Sequence edits in an antibody Fv designed against the ankyrin-2 death domain

The target was the death domain of human ankyrin-2: IEERLAYIADHLGFSWTELARELDFTEEQIHQIRIENPNSLQDQSHALLKYWLERDGKHATDTNLVECLTKINRMDIVHLMETNT

The starting Fv, with its heavy (HC) and light (LC) chains each numbered sequentially, was: VH: QVQLVESGGGVVRPGRSLRLSCAASGFTFSDYEMNWVRQAPGKGLEWVAYINKDSSNKYYRDSVKGRFTISRDDSKNTLYLQMNSLRTEDTAVYYCARGTRRYVGDYPGQYVMDVWGLGTTVTVSS VL: DIVMTQSPLSLSVTPGEPASISCRSSQSLSGFFRPASLDWYLQKPGHSPQLLIYLVSNRFSGVPDRFSGSGSGTEYTLKISRVEAEDVGVYYCMQDSPDTTTFGQGTKLEIK

Here is the predicted structure of the unmutated complex.
């Protein structure tokens, strides 16, 4: 899953905040990620997925992530995960 | 209506094997994570093993790693625990427990064990 | 591994009086991006465990409001404002960390 996380982070762009909400991050937590990574959407996206994995641990699965990406209309990223990480 | 029923417990000698089953009903089994928790006679609760929804993640307490295997068959709504190389300290009532995510307003949810079975007794003695 | 230490291990309470049970973890259970996954379970005599409190302070469905939870960092407390006969049993705290799940030793609550 960790290799796939790097792939996803590189492609999220502005959608990382929509993904964060689907992964149950609060607006305060999203704000903190912006503050910590002020100049890069990629860094913000990588930080989100790192915190998600650290928070959910054994509960964080590819299946859950695919469901969340689908809900935010990012099937393009789901397709990338299926073809190669 | 939501129900978990364990079976497969018994009396065995050290070094032998048992396979426990947990039959689920009244809910969509494949939507839930599952746990085994045991309780030795007169003792407290002890988590044993965890399996996620698609079986991609399995975790075990250190004392059972390499000896116990958790698995699930979603087509049969059944959780399993294969227990090999049993020891006297494995003597306990074994519970299966359903894991679900709980939400608190806007805060991130966490996983709890909200439904437990009645338990099946495993006795390992010479 | 995170060790959960409960105190007291046994408690005898007069009906109608308050009770307090402590649970200490060997490491902090909380962070800004990860709320403390600290739960309380009750095992009544002859029954399977049942969930009482989740995420430190949230009562599970059907749990009376005389039960309350609090705490942060490494120190957590379950309080019962007025103990009733039905509250008899063994109380366990539990943490759910990314790799493991650990229970405290249990606190047996009895009626005087």
């Amino acid at each position: 899953i960790e290799e796939r996380l790097a792939y996803i982070a590189d492609h999220l762009g502005f959608s990382w905040t929509e993904l964060a909400r689907e992964l149950d991050f609060t607006e305060e937590q999203i704000h903190q990620i912006r503050i910590e990574n002020p100049n890069s959407l990629q860094d913000q996206s990588h930080a989100l997925l790192k915190y998600w994995l650290e928070r959910d641990g054994k509960h964080a699965t590819d299946t859950n992530l695919v469901e969340c990406l689908t809900k935010i209309n990012r099937m393009d990223i789901v397709h990338l995960m299926e073809t190669n990480t | 209506q939501v129900q978990l029923v364990e079976s497969g417990g018994g009396v065995v000698r050290p070094g032998r094997s048992l396979r426990l089953s947990c039959a689920a009903s009244g809910f969509t089994f494949s939507d839930y994570e599952m746990n085994w928790v045991r309780q030795a006679p007169g003792k407290g609760l002890e988590w044993v093993a965890y399996i996620n929804k698609d079986s991609s993640n399995k975790y075990y307490r250190d004392s059972v790693k390499g000896r116990f295997t958790i698995s699930r068959d979603d087509s049969k709504n059944t959780l399993y625990l294969q227990m090999n190389s049993l020891r006297t300290e494995d003597t306990a009532v074994y519970y299966c427990a359903r894991g679900t995510r709980r939400y608190v307003g806007d805060y991130p949810g966490q996983y709890v064990m909200d439904v437990w079975g009645l338990g099946t007794t495993v006795t390992v003695s010479s | 591994d995170i060790v959960m230490t409960q105190s007291p291990l046994s408690l005898s309470v007069t009906p109608g009086e308050p009770a307090s049970i402590s649970c200490r973890s060997s490491q902090s259970l909380s962070g800004f991006f990860r709320p403390a996954s600290l739960d309380w379970y009750l095992q009544k005599p002859g029954h399977s465990p049942q969930l009482l409190i989740y995420l430190v302070s949230n009562r599970f469905s059907g749990v009376p409001d005389r039960f309350s939870g609090s705490g942060s960092g490494t120190e957590y407390t379950l309080k019962i404002s007025r103990v009733e006969a039905e509250d008899v049993g063994v109380y366990y705290c539990m943490q759910d960390s990314p790799d493991t799940t650990t229970f405290g030793q249990g606190t047996k609550l009895e009626i005087k």

All structures and outcomes were computational predictions, assessed at the binding interface rather than measured.

The first candidate combined HC D106L, Q110W and Y111Q with LC P98E and was predicted to destabilize the complex greatly. In the starting design, HC Tyr111 lay against target His59, and LC Pro98 shared a backbone hydrogen bond with target Lys58. The edited Fv could not be placed reliably, so disruption of these contacts was only a possible cause.

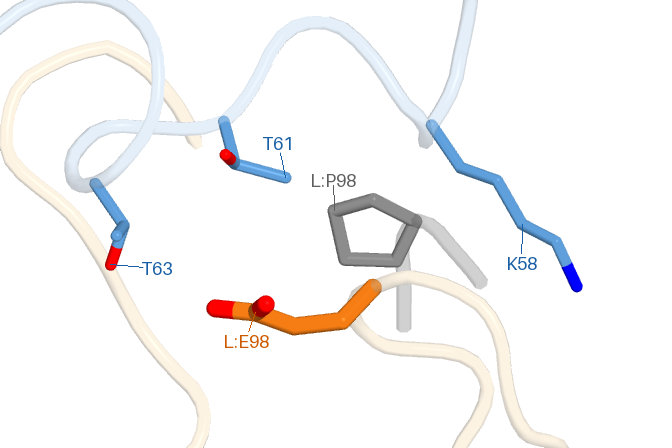
LC P98E near target Lys58, Thr61 and Thr63, with the old binder overlaid on the new pose (old side chain gray, new orange, target blue). Dashes in these pictures mark polar contacts in a single prediction; the text follows the consensus of the predictions, so the two can differ.

With HC E33S and P108H, the design was expected to match the current lead, still the starting Fv. HC Ser33 lost the glutamate's hydrogen bond to target His59, and HC His108 touched target Arg55 but no longer Asp24. New packing of CDR-H2 against target Lys58 and Thr61 may have compensated.

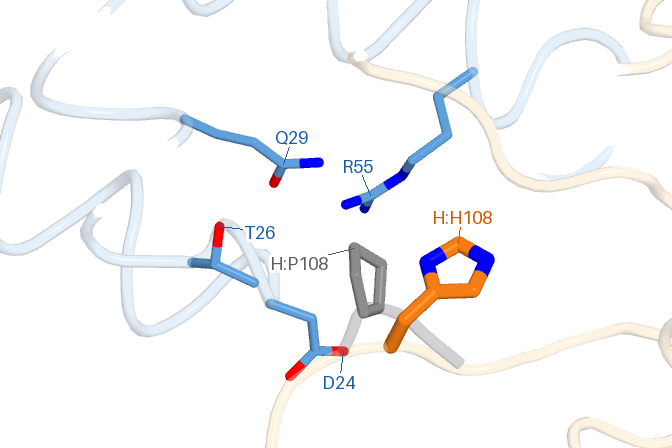
HC P108H with target Asp24, Thr26, Gln29 and Arg55.

Predicted affinity following LC R34K and T101S was essentially maintained. In CDR-L1, lysine rested on target Arg55 as arginine had, suggesting that either long side chain sufficed. LC Ser101 gained a hydrogen bond to target Lys58, while HC Tyr50 lost one to that residue's backbone.

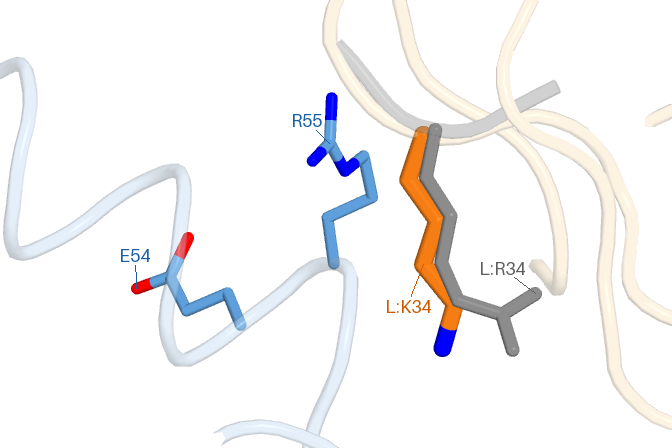
LC R34K with target Glu54 and Arg55.

Next evaluated were HC E33Y and P108Y with LC S97A and T101D, which gave a looser predicted binder. LC Asp101 formed a salt bridge with target Lys58, but HC Tyr33 lost target His59, and HC Tyr108 met target Ile1 instead of Asp24 and Arg55. The pose had changed, perhaps to accommodate the larger rings.

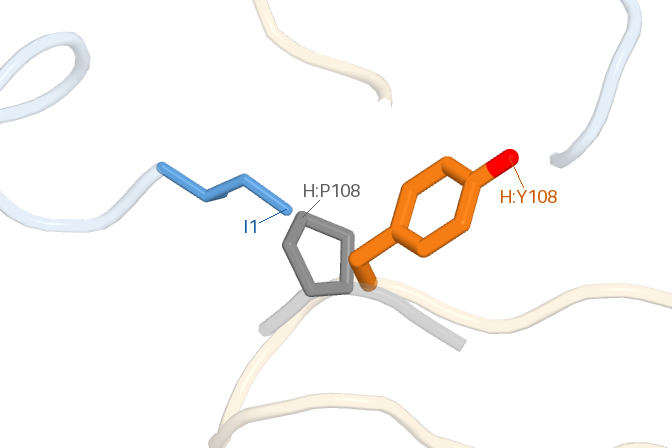
HC P108Y near target Ile1, with the old binder overlaid on the new pose.

LC F33Y and R34K stabilized the modelled complex, and this candidate became the current lead. Like the phenylalanine, LC Tyr33 lay against the target's helical residues Gln29, Gln32, Ile33 and Tyr51, but it also hydrogen-bonded to Glu36. That pairing of hydroxyl and carboxylate was a plausible source of the gain, since LC Lys34 simply preserved the contact with target Arg55.

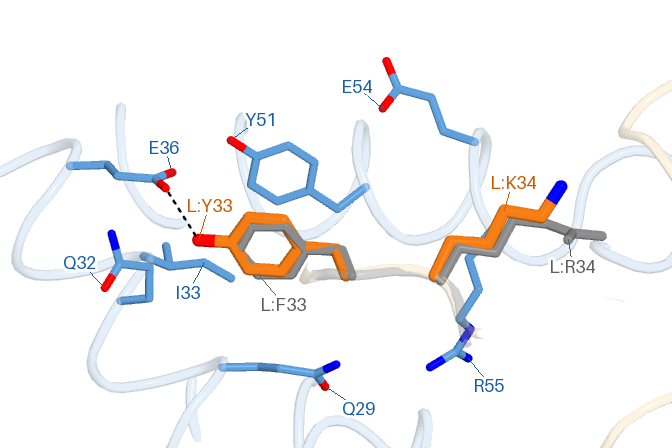
LC F33Y and R34K with target Gln29, Gln32, Ile33, Glu36, Tyr51 and Arg55.

If given HC R102V and V112I with LC D99S and T101S, the lead was expected to bind about as well as before. Neither CDR-H3 position engaged the target steadily, before or after. In CDR-L3, both serines only grazed target Lys58, to which LC Thr101 had hydrogen-bonded in the lead.

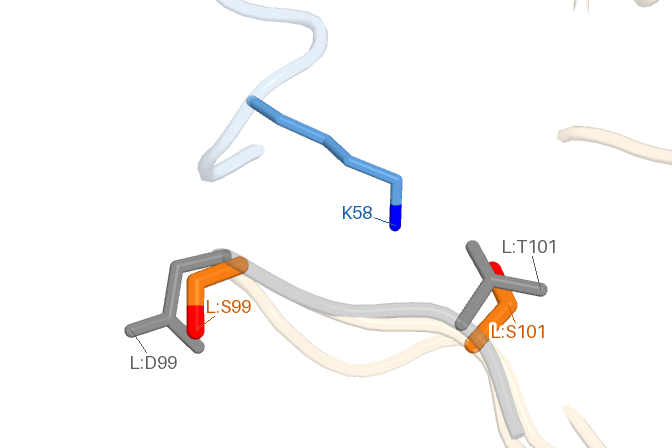
LC T101S and D99S with target Lys58.

Computed affinity after LC Y33L and P98T decreased sharply. LC Leu33 retained target Gln29, Ile33 and Tyr51 but lost Gln32 and Glu36, consistent with a shorter side chain lacking a hydroxyl. LC Thr98 gave up the proline's backbone hydrogen bond to target Lys58. Either edit could have been responsible.

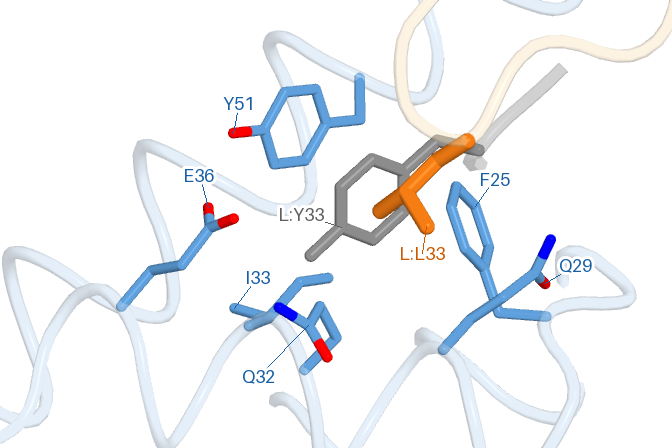
LC Y33L with target Phe25, Gln29, Gln32, Ile33, Glu36 and Tyr51.

The candidate carrying HC R101K and LC F32Y was modelled as about as tight a binder as the lead. HC Lys101 kept the positive charge and the salt bridge to target Asp24. LC Tyr32 lost target Glu28 but retained Gln29 and Gln32, and its hydroxyl found no target partner.

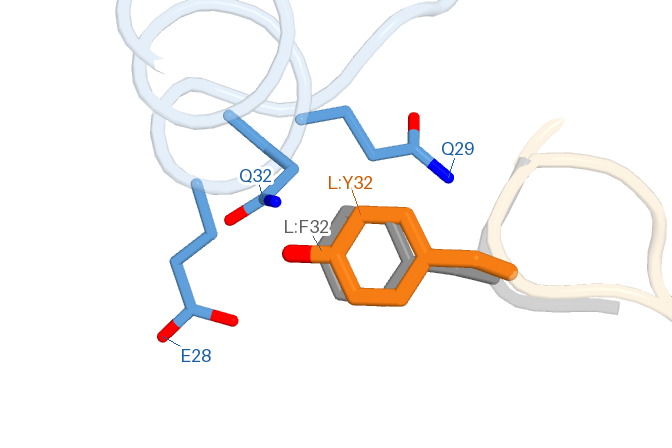
LC F32Y with target Glu28, Gln29 and Gln32.

HC N52S and LC T101S were predicted to stabilize the complex and were carried forward. Their own contacts scarcely changed: HC Ser52 still grazed target Lys58 and Thr61, and LC Ser101 still hydrogen-bonded to Lys58. Nearby, however, HC Asp54 gained packing against target Thr61 and Thr63, and HC Asn57 against Lys58. The smaller HC Ser52 may have let CDR-H2 settle closer.

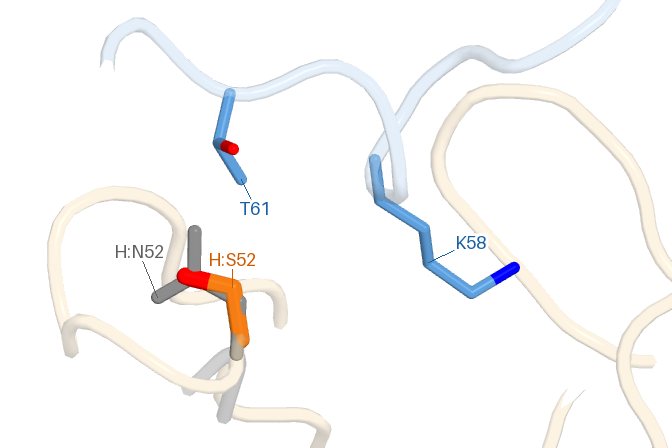
HC N52S with target Lys58 and Thr61.

With HC K53A and K58I and LC G31N and D99S, the next candidate was expected to outperform the current lead, and replaced it. Of these positions, only LC 99 brushed the target, at Lys58, as it had before. HC Asp54 gained a hydrogen bond to the backbone of target Thr63, but other contacts were lost, leaving the improvement largely unexplained.

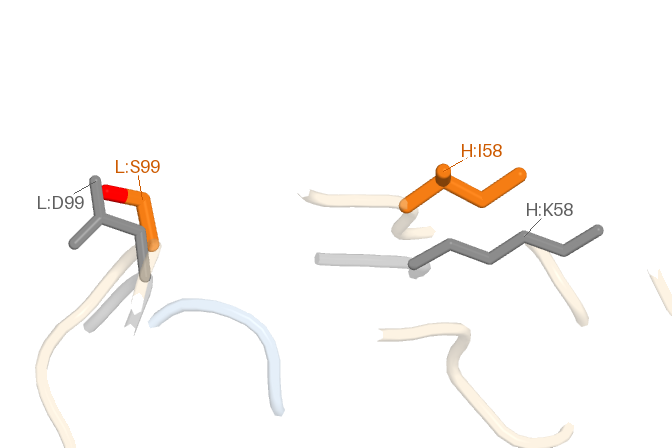
LC D99S and HC K58I, with no target residue near enough to draw.

Predicted affinity following the reversions HC S52N and LC Y33F decreased. LC Phe33 kept its packing but could not hydrogen-bond to target Glu36, and HC Asp54 lost its close fit against target Thr61 and Thr63. This mirrored the earlier gains without separating the two edits.

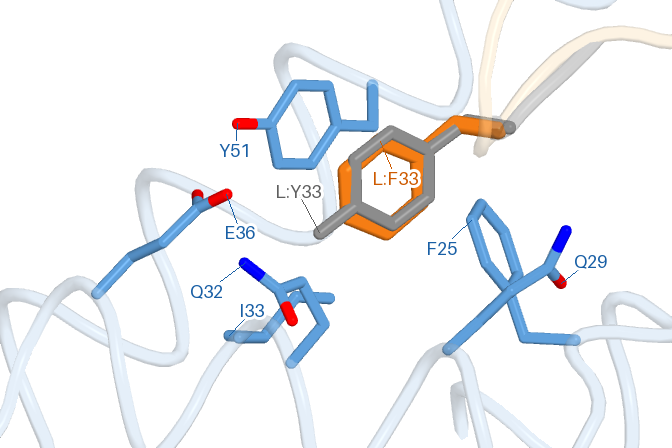
LC Y33F with target Phe25, Gln29, Gln32, Ile33, Glu36 and Tyr51.

Evaluated together, HC D54N, N57Q and G109K and LC Y33H gave a far looser predicted binder. In the lead, HC Asp54 hydrogen-bonded to target Thr63, HC Asn57 to the target backbone at Lys58 and Ala60, and LC Tyr33 to target Glu36. Altered charge and reach may have disturbed these bonds, but no dependable pose emerged to confirm it.

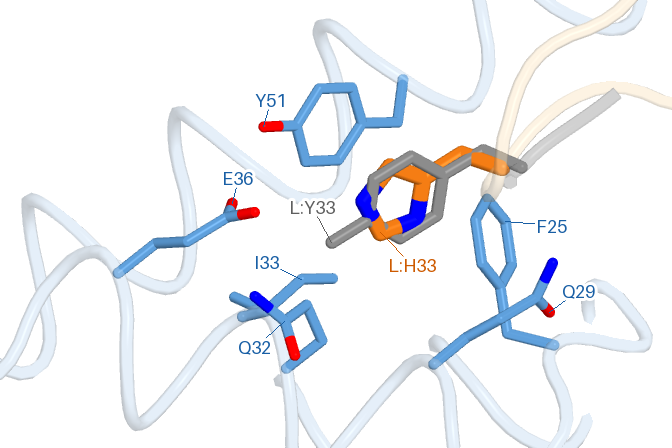
LC Y33H with target Phe25, Gln29, Gln32, Ile33, Glu36 and Tyr51.

HC Y50Q and S56R with LC D96H and T100D strongly destabilized the modelled complex. LC His96 lost the aspartate's salt bridge to target Lys58 and hydrogen bond to His59. HC Gln50 hydrogen-bonded to both residues but lacked the ring's packing against His59. These losses apparently outweighed the new contact between HC Arg56 and target Asp62.

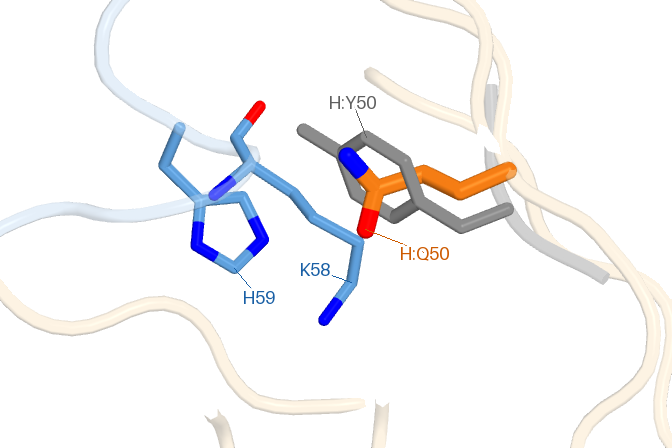
HC Y50Q with target Lys58 and His59.

Against a candidate bearing HC E33Y, S52T and Y111S and LC Y33F, the current lead was expected to remain the better binder. HC Tyr33 hydrogen-bonded to target His59 and Asn64, but HC Ser111 traded aromatic packing on His59 for a backbone hydrogen bond. LC Phe33 lacked the bond to target Glu36, and HC Asp54 lost some contact with target Thr63, possibly because HC Thr52 was bulkier than serine.

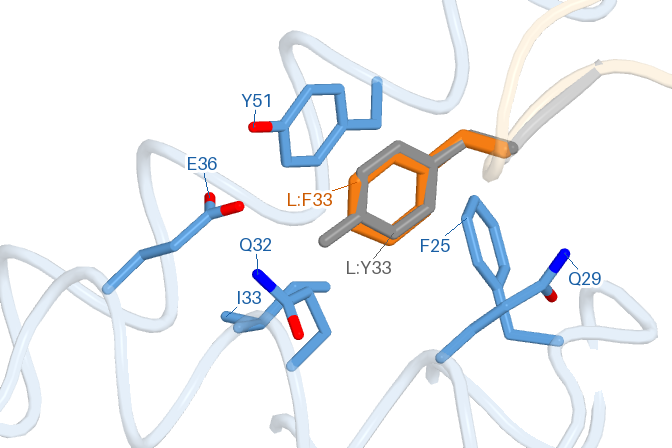
LC Y33F among target Phe25, Gln29, Gln32, Ile33, Glu36 and Tyr51.

Computed affinity following HC Y111F and LC Y33F, K34F and S99D fell steeply. The Fv adopted a different pose, in which HC Phe111 lost target His59 and the new CDR-L1 phenylalanines lay on a patch including target Ile1 and Leu53. The more hydrophobic loop may have favored that surface over its original site.

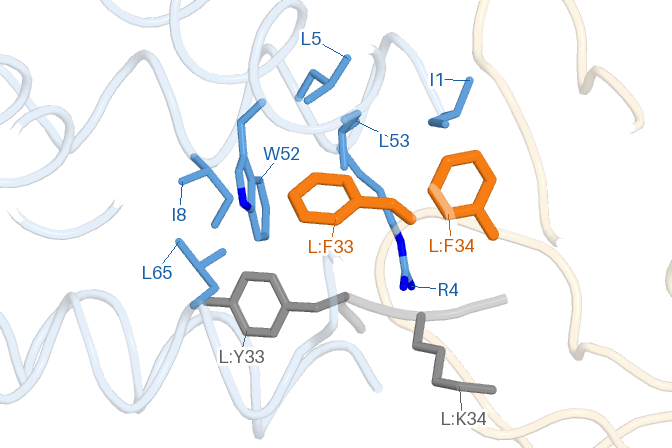
LC Y33F and K34F near target Ile1, Arg4, Leu5, Leu53 and Leu65, with the old binder overlaid on the new pose.

The candidate with LC N31D, Y33F, K34R and S101I was predicted to bind about as tightly as the lead, which was retained. The bond to target Glu36 disappeared again, but LC Arg34 hydrogen-bonded to the backbone of target Arg55, and LC Ile101 rested against target Lys58. These gains may have offset the missing hydroxyl.

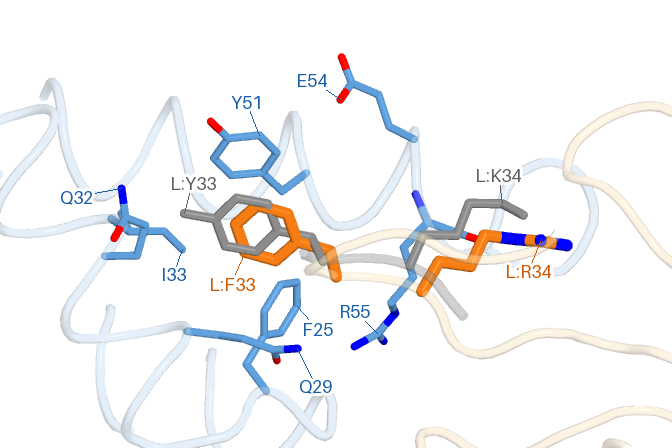
LC Y33F and K34R with target Phe25, Gln29, Ile33, Tyr51 and Arg55.

The best design overall carried HC N52S, K53A and K58I and LC G31N, F33Y, R34K, D99S and T101S. Its interface was modelled with confidence, and it was predicted to bind far better than the starting Fv.

Its sequence was: VH: QVQLVESGGGVVRPGRSLRLSCAASGFTFSDYEMNWVRQAPGKGLEWVAYISADSSNIYYRDSVKGRFTISRDDSKNTLYLQMNSLRTEDTAVYYCARGTRRYVGDYPGQYVMDVWGLGTTVTVSS VL: DIVMTQSPLSLSVTPGEPASISCRSSQSLSNFYKPASLDWYLQKPGHSPQLLIYLVSNRFSGVPDRFSGSGSGTEYTLKISRVEAEDVGVYYCMQDSPSTSTFGQGTKLEIK

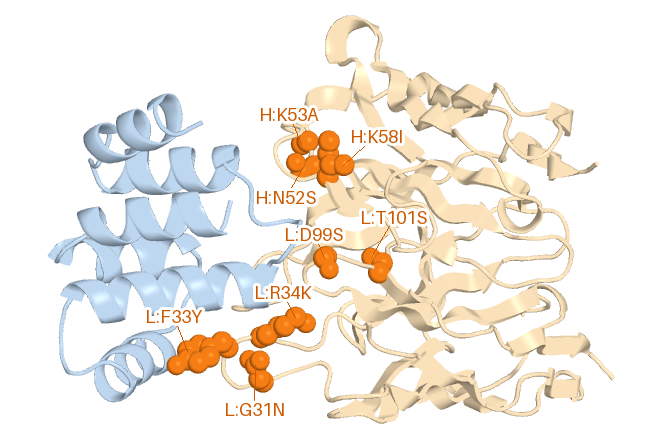
The final complex, with the target pale blue, the binder pale orange and the changed side chains as orange spheres.

Taken together, the predictions favored a binder that surrounded the target loop at Lys58 and His59 with an acidic LC Asp96, aromatic HC Tyr50 and Tyr111, and CDR-L3 backbone hydrogen bonds around LC Pro98. Alongside, they favored a small HC Ser52, with polar HC Asp54 and Asn57 bonding to target Thr63 and the loop backbone. On the target helices, they preferred aromatic rings at LC 32 and 33, especially a Tyr33 reaching target Glu36, although phenylalanine sufficed in one combination. Either lysine or arginine served at LC 34, against target Arg55, and at HC 101, opposite target Asp24. The combinations they disfavored most included those that removed the LC 96 acid, the LC 98 proline or the rings at HC 50 and 111, placed leucine or histidine at LC 33, or put phenylalanine at both LC 33 and 34. Because none of these edits was tested alone, each preference remained an inference.